Editing a nanobody against a Rhipicephalus MATH domain

How does a binder cover exposed aromatic and aliphatic side chains when charged groups lie right beside them? Burying the first is favorable, but taking water from the second is costly unless a partner replaces it. A nanobody meets this problem on the strands and loops of the TRAF1-6 MATH domain-containing protein from Rhipicephalus. Every structure and every change in binding here is predicted, and none is measured.

Target sequence: MFPGPYRAASKAGVFIGMLAFYDIYAKHELLTKDSDLEYIAVHGTVGGYAIYVDCWLQREDNGEDTVHFSPRLCGGEWDHYLQWPFSKKITVIVTHLTNSEKDIRLPMKEVSGHDYIKKPDSASCNLPVDSEDVKWKDLELNGFIVNKTLYVNIEFE

Starting nanobody: EVQLVESGGGLVQPGGSLRLSCAASGRTSRIRWMGWFRQAPGQEREFVALIFRSDSSPDYSDSAKGRFTISRDNAKNTVYLQMNSLKPEDTGVYFCAAQLVRRSKFLYWGQGTQVTVSS

Folding the sequences together gives this model.
Amino acid sequence: MFPGPYRAASKAGVFIGMLAFYDIYAKHELLTKDSDLEYIAVHGTVGGYAIYVDCWLQREDNGEDTVHFSPRLCGGEWDHYLQWPFSKKITVIVTHLTNSEKDIRLPMKEVSGHDYIKKPDSASCNLPVDSEDVKWKDLELNGFIVNKTLYVNIEFE
Amino acid sequence: EVQLVESGGGLVQPGGSLRLSCAASGRTSRIRWMGWFRQAPGQEREFVALIFRSDSSPDYSDSAKGRFTISRDNAKNTVYLQMNSLKPEDTGVYFCAAQLVRRSKFLYWGQGTQVTVSS
């Protein structure tokens, strides 16, 4: 087992947080022709913002498996002290534990629209935005999955 | 693709209750959330409530909070909207909606069920 190295913020004023998606092989094994979407959901905090991130595992029509991420802002205990509407750029960094040059940066498309950036209610989450896809084979063959776990860092701005 | 079928609409007096149901069929494994919108005559459809498949977390409009409860039965691919303390302004056609993963700009819609609140 490797320690999951954290990533430093890319510059001053940027927030970053690490999330781990445990037991990802168990979810990947559930993909079938008739059940072609599986997920792992993880909660976290970045810069005081509560977030919920789904890691989606998908079987495409051509039989190739892909992965993408859907972060969404959720009600958090610090919301009264944070800036709303949300104004930061979100990047998912698929984290390579032994070689940071292999990290895959997945910036979210422009996050705008009230239902994505509003202050959430205390027991609610906003609508998610989707990342671009990454091929499952690329994650598996290039050593991104360590001890059945995929690590990402979520970067705000 | 998915198909959505609503039921449970009707006529009710102010202060009364109704329970709406929406059953999903088809490629239901792709559903990210299901929910309800409503439309009064001459008005745009407005959001009422939704519930996410992944963690059953709900979201409500301001007008629905405290009076309406959305819930989900995973085994039946069905969502319910319990509407209490109904007011005449709740009158309209209630549409079930679903969003699928990777089709976030498109919603799938049911045919609608009429809710009428009048004395």

Numbering is sequential along each chain, with no antibody scheme, and edits are always to the binder.

Trial 1 makes R103→E in CDR3, and the result is expected to be a stronger binder. The arginine has no lasting partner, and the glutamate only grazes target D130. Elsewhere, binder R53 and S104 gain hydrogen bonds to target L37 and Y116, while binder K65 loses its salt bridge to target D121. Any benefit seems indirect. This design becomes the reference.

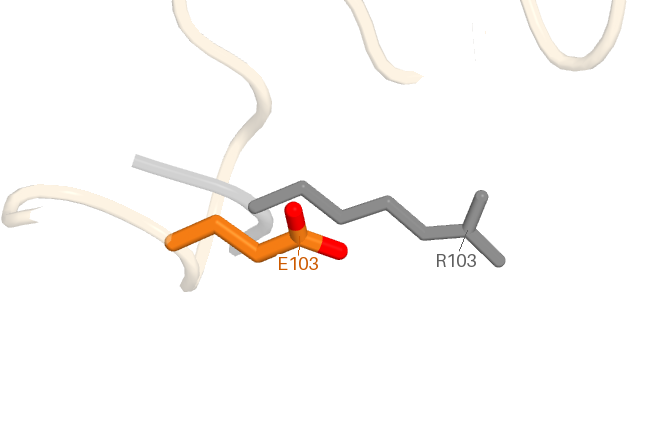
R103→E, with the old side chain gray and the new one orange; target residues, blue in close-ups, are too distant to be drawn here. Throughout, dashed lines are the polar contacts of just the one model drawn; the text goes by what most predictions agree on, which may be fewer bonds.

In trial 2, F52→Y in CDR2 is expected to give a much stronger binder. Phenylalanine lies against target R72 and P128, whereas tyrosine keeps only R72. The hydroxyl may suit these partly polar surroundings, but no new contact explains the size of the gain. The edit joins the reference.

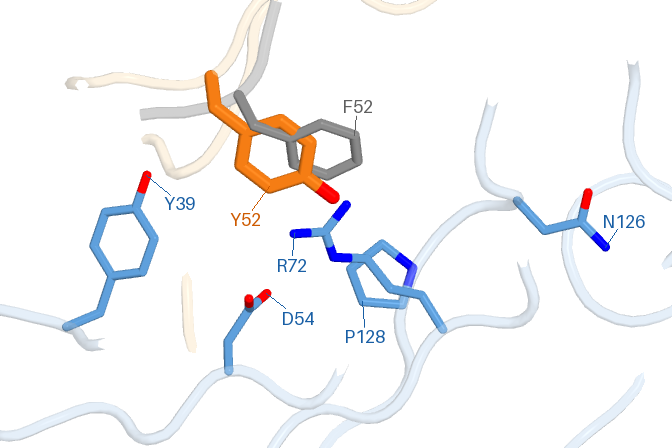
F52→Y with target Y39, D54, R72 and P128.

Trial 3, R32→D in CDR1, is expected to make a much weaker binder. Arginine rests on target W56 and P128, hydrogen-bonds to S70 and forms a salt bridge with D130. Aspartate retains only W56, probably because it is too short and carries the same charge as D130. The reference keeps R32.

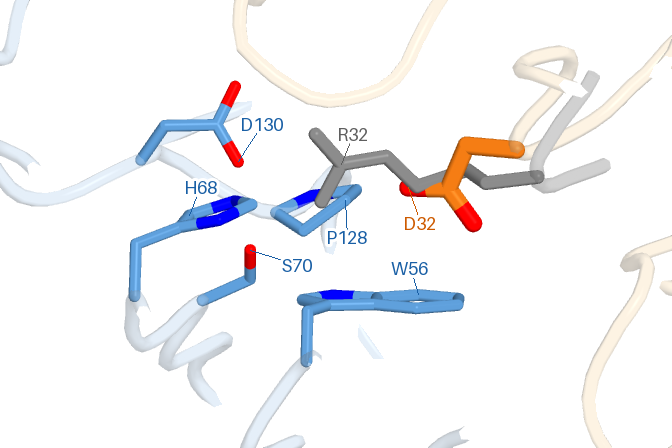
R32→D with target W56, S70, P128 and D130.

With L50→F in CDR2, trial 4 is expected to yield a much weaker binder. Phenylalanine presses on target L127, which leucine only brushes, and binder Y52 gains contacts with target Y39 and D54. However, binder Q99 loses its hydrogen bond to the target P128 backbone. The added bulk may disturb the fit of that loop. L50 stays.

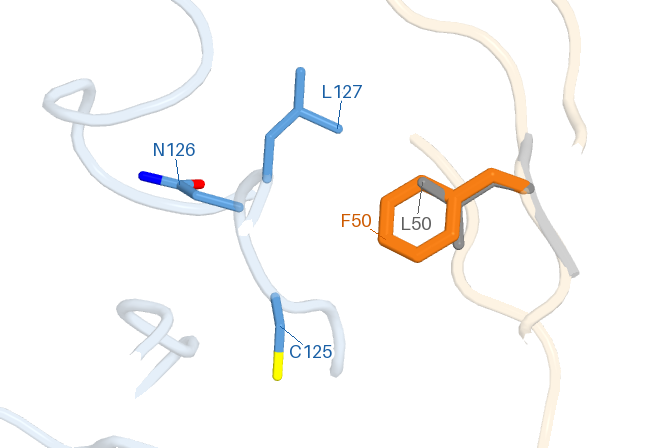
L50→F with target C125, N126 and L127.

Trial 5 makes R102→I in CDR3, and a much weaker binder is expected. Arginine forms salt bridges with target E60 and D133, lies against Q58, and hydrogen-bonds to T66 and, through its backbone, D130. Isoleucine cannot pair with acids, but this complex is too uncertain to show what causes the loss. The edit is dropped.

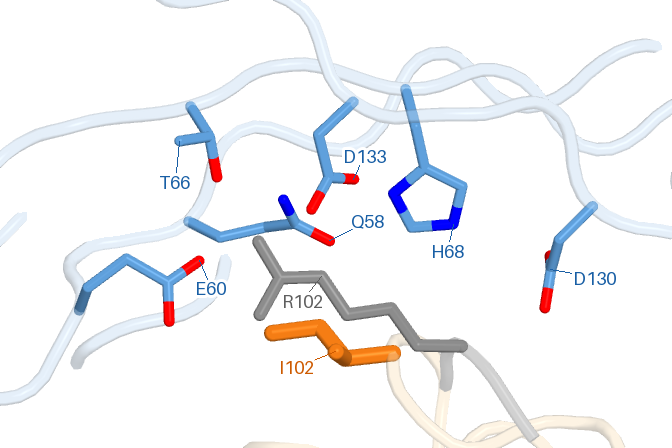
R102→I with target Q58, E60, T66 and D133.

R102→A, in trial 6, is also expected to be a much weaker binder. A methyl group cannot reach the arginine's partners, though again there is no reliable structure to interpret. The reference is unchanged.

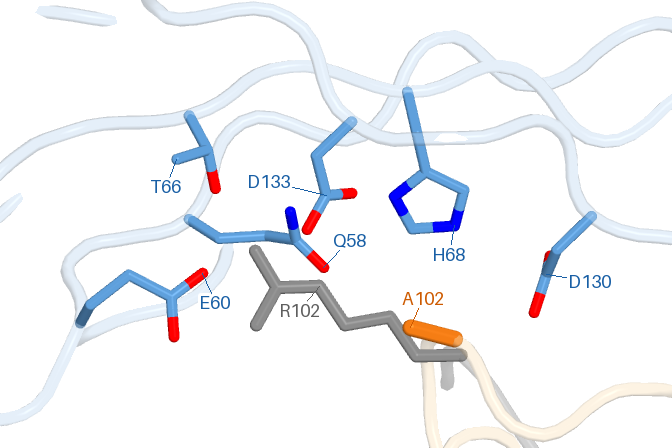
R102→A with target Q58, E60, T66 and D133.

Trial 7 puts S54→N in CDR2 and is expected to give a stronger binder. The serine's backbone hydrogen bond to target Y39 gives way to light contact with E38 and Y39, while binder Y52 now settles against Y39. That neighboring aromatic contact may be the source of the gain. N54 is carried into the reference.

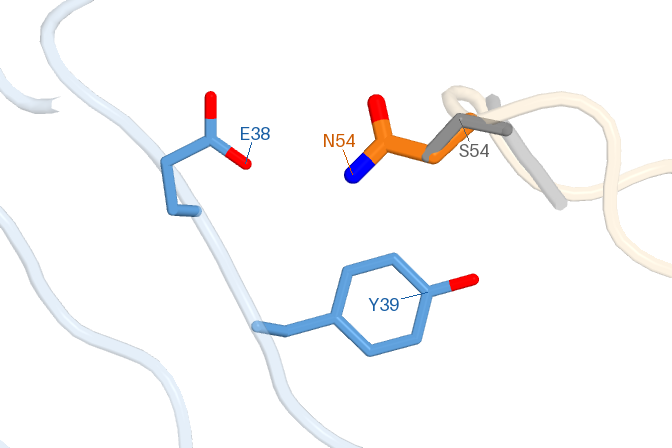
S54→N with target E38 and Y39.

In trial 8, K105→G in CDR3 leaves predicted binding about the same. Lysine hardly meets target Y116. With glycine, both its own backbone and binder Q99 hydrogen-bond to Y116, but binder S104 loses its bond there and Q99 no longer rests on target P128. These changes plausibly cancel, and K105 stays.

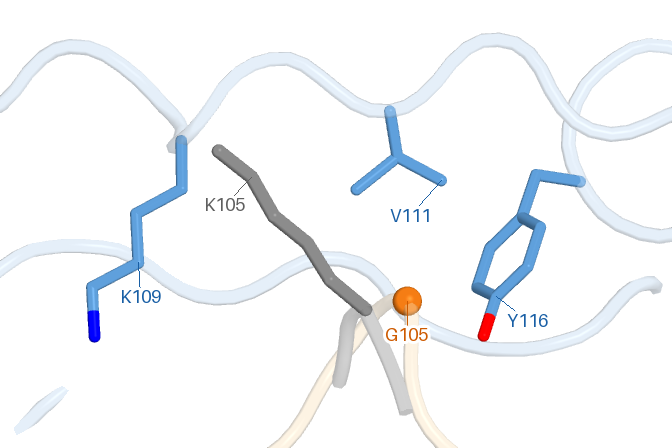
K105→G with target K109, V111 and Y116.

From Q99→Y in CDR3, trial 9, a much weaker binder is expected. Glutamine sits against target P128 and hydrogen-bonds to its backbone. A rigid ring may not fit there, but the variant cannot be placed on the target with confidence. The reference retains Q99.

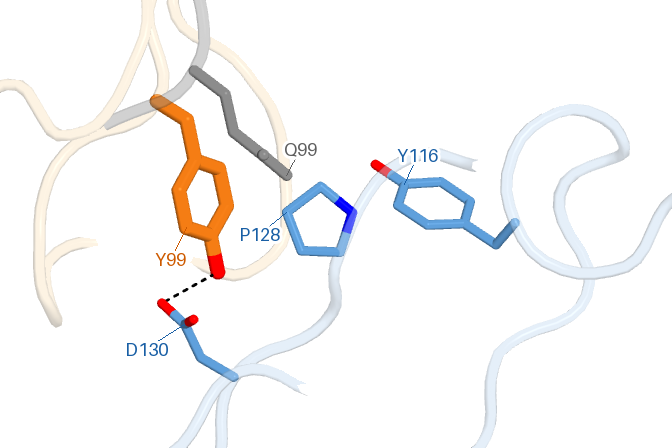
Q99→Y with target Y116, P128 and D130.

Trial 10 makes Y52→E, which is expected to be a much weaker binder. Tyrosine's packing against target Y39, W56 and R72 is exchanged for a salt bridge to R72, with the new carboxylate close to target D54. The nanobody shifts, and its R32, W33 and R53 each lose packing. Repulsion and the missing ring probably outweigh the new charge pair. The edit is discarded.

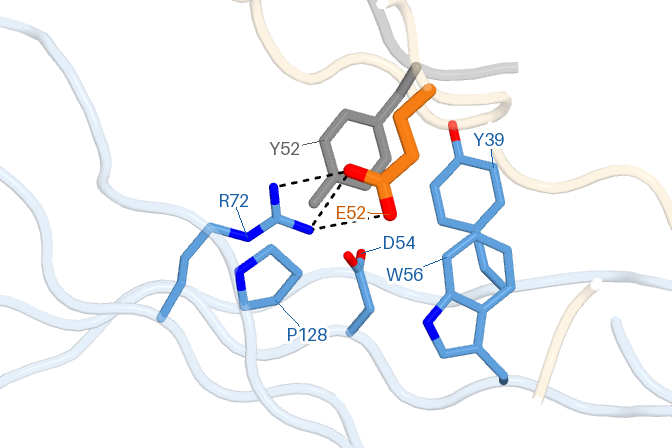
Y52→E with target Y39, D54, W56 and R72.

For K105→R, trial 11, little change in binding is expected. Lysine skims target Y116, and arginine does no more with E110 and Y116, suggesting that this position is peripheral. The reference stands.

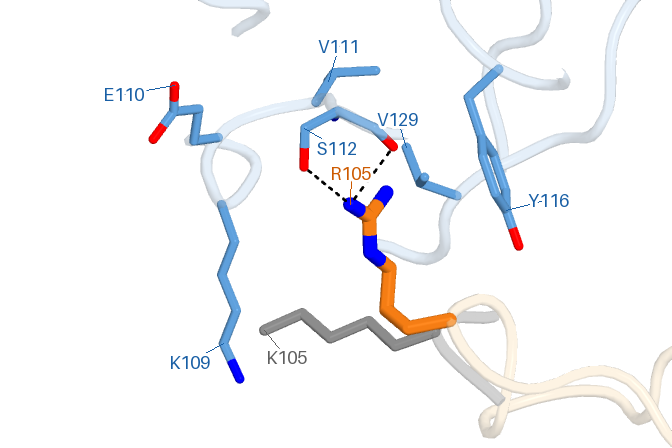
K105→R with target E110, S112 and Y116.

Trial 12, Y52→F, restores the starting residue and is expected to give a weaker binder. Without the hydroxyl, the ring keeps target R72 but loses Y39 and W56, so the hydroxyl may help to position it. The direction agrees with trial 2, although the effect is smaller. Y52 remains.

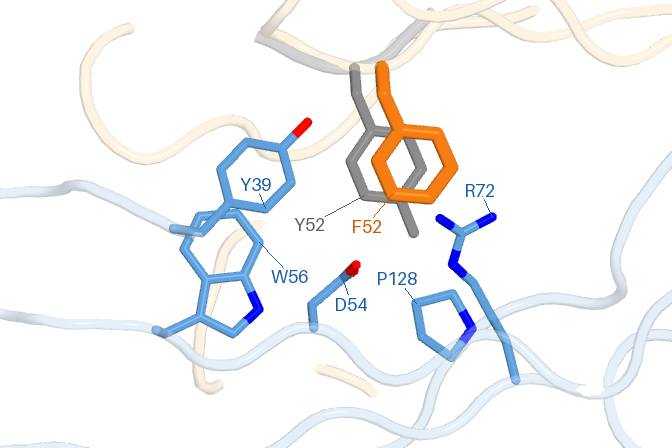
Y52→F with target Y39, D54, W56 and R72.

In trial 13, R32→L is expected to produce a much weaker binder. Leucine offers a nonpolar surface but cannot replace the arginine's bonds to target S70 and D130. No trustworthy pose emerges, yet together with trial 3 this suggests that reach and positive charge matter here. R32 is kept.

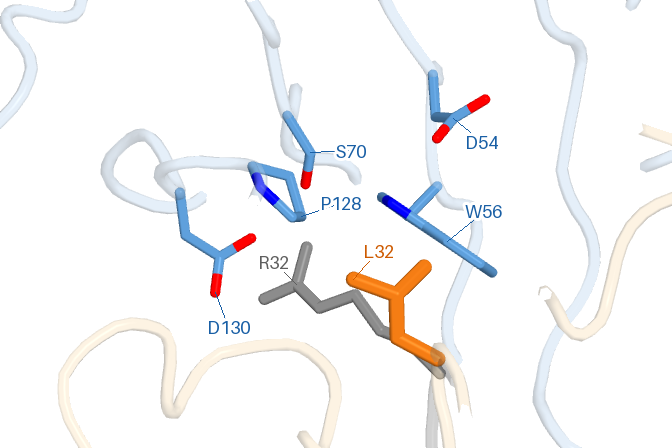
R32→L with target W56, S70, P128 and D130.

Trial 14 makes W33→A in CDR1, and the binder is expected to be much weaker. Tryptophan covers target L127, while alanine holds no stable contact. The nanobody moves, separating its Y52 from target Y39 and its D62 from target D121 and S122. New polar contacts from binder R27 and S29 apparently do not compensate. The edit is not kept.

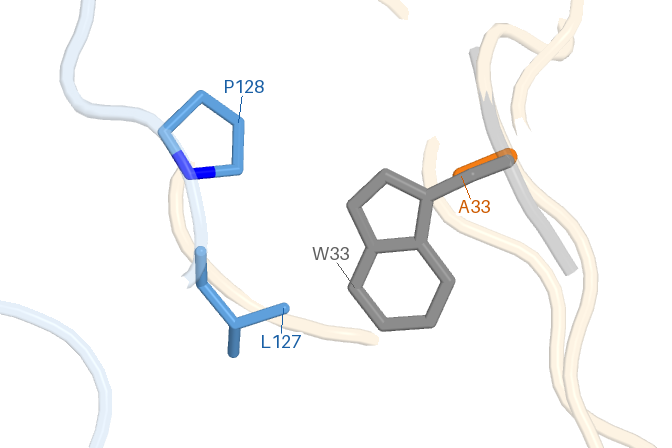
W33→A with target L127 and P128.

With R102→T in trial 15, binding is expected to be about unchanged. Threonine gives up the salt bridges and only grazes target Q58. CDR3 loses some other contacts, but binder S104 gains a hydrogen bond to target D130, and binder K105 engages target S112 and Y116. This rearrangement may compensate in a way that isoleucine and alanine do not, so lost charge alone cannot explain trials 5 and 6. The reference keeps R102.

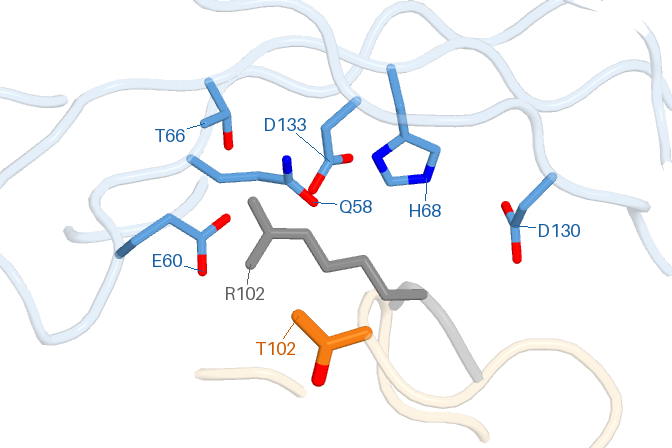
R102→T with target Q58, E60, D130 and D133.

Trial 16, W33→I, is expected to give a much weaker binder. Isoleucine meets target P128 instead of L127, and binder Y52, D59 and D62 lose contacts with target Y39, C125 and D121, respectively. Taken with alanine, this suggests that a smaller hydrophobic group cannot replace the broad indole. W33 stays.

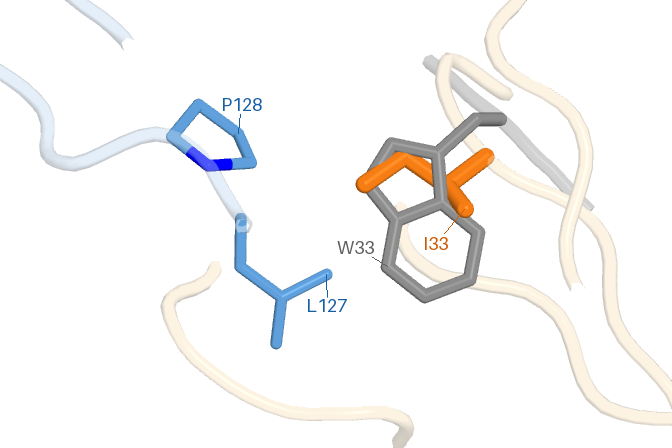
W33→I with target L127 and P128.

The best design overall is R103→E + F52→Y + S54→N. It is expected to be a much stronger binder than the start, and its interface is predicted with confidence.

Final nanobody: EVQLVESGGGLVQPGGSLRLSCAASGRTSRIRWMGWFRQAPGQEREFVALIYRNDSSPDYSDSAKGRFTISRDNAKNTVYLQMNSLKPEDTGVYFCAAQLVRESKFLYWGQGTQVTVSS

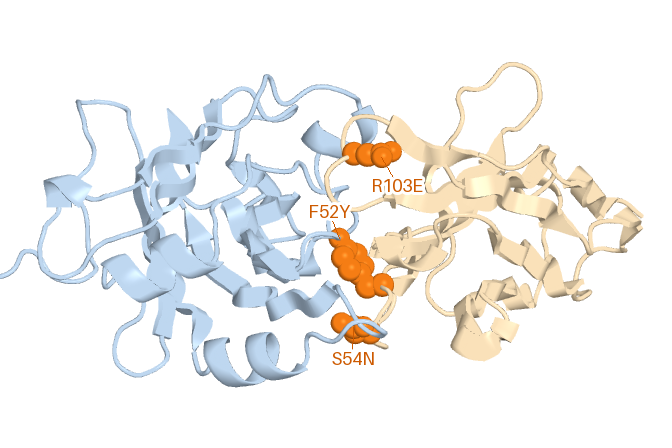
The final complex, with the target pale blue, the binder pale orange and the side chains that differ from the start as orange spheres.

For this target, the predictions favor side chains that combine packing with polar chemistry. On the binder, these are arginine at 32, spanning target W56 and P128 and pairing with D130; tryptophan at 33, over target L127; tyrosine at 52, among target Y39, W56 and R72; and glutamine at 99, against the target P128 backbone. Binder R53 and V101 also cover target L37 and W56, though no edit tests them. Position 102 takes arginine, which pairs with target E60 and D133, or about equally well threonine. Asparagine at 54 and glutamate at 103 are preferred despite little direct contact, and 105 tolerates lysine, arginine or glycine.

The predictions disfavor acidic side chains at 32 and 52, near the target's own acids, as well as aliphatic replacements at 32, 33 and 102 and aromatic bulk at 50 and 99. They also caution against judging an edit by one new contact, since the neighboring residues may lose more than it gains.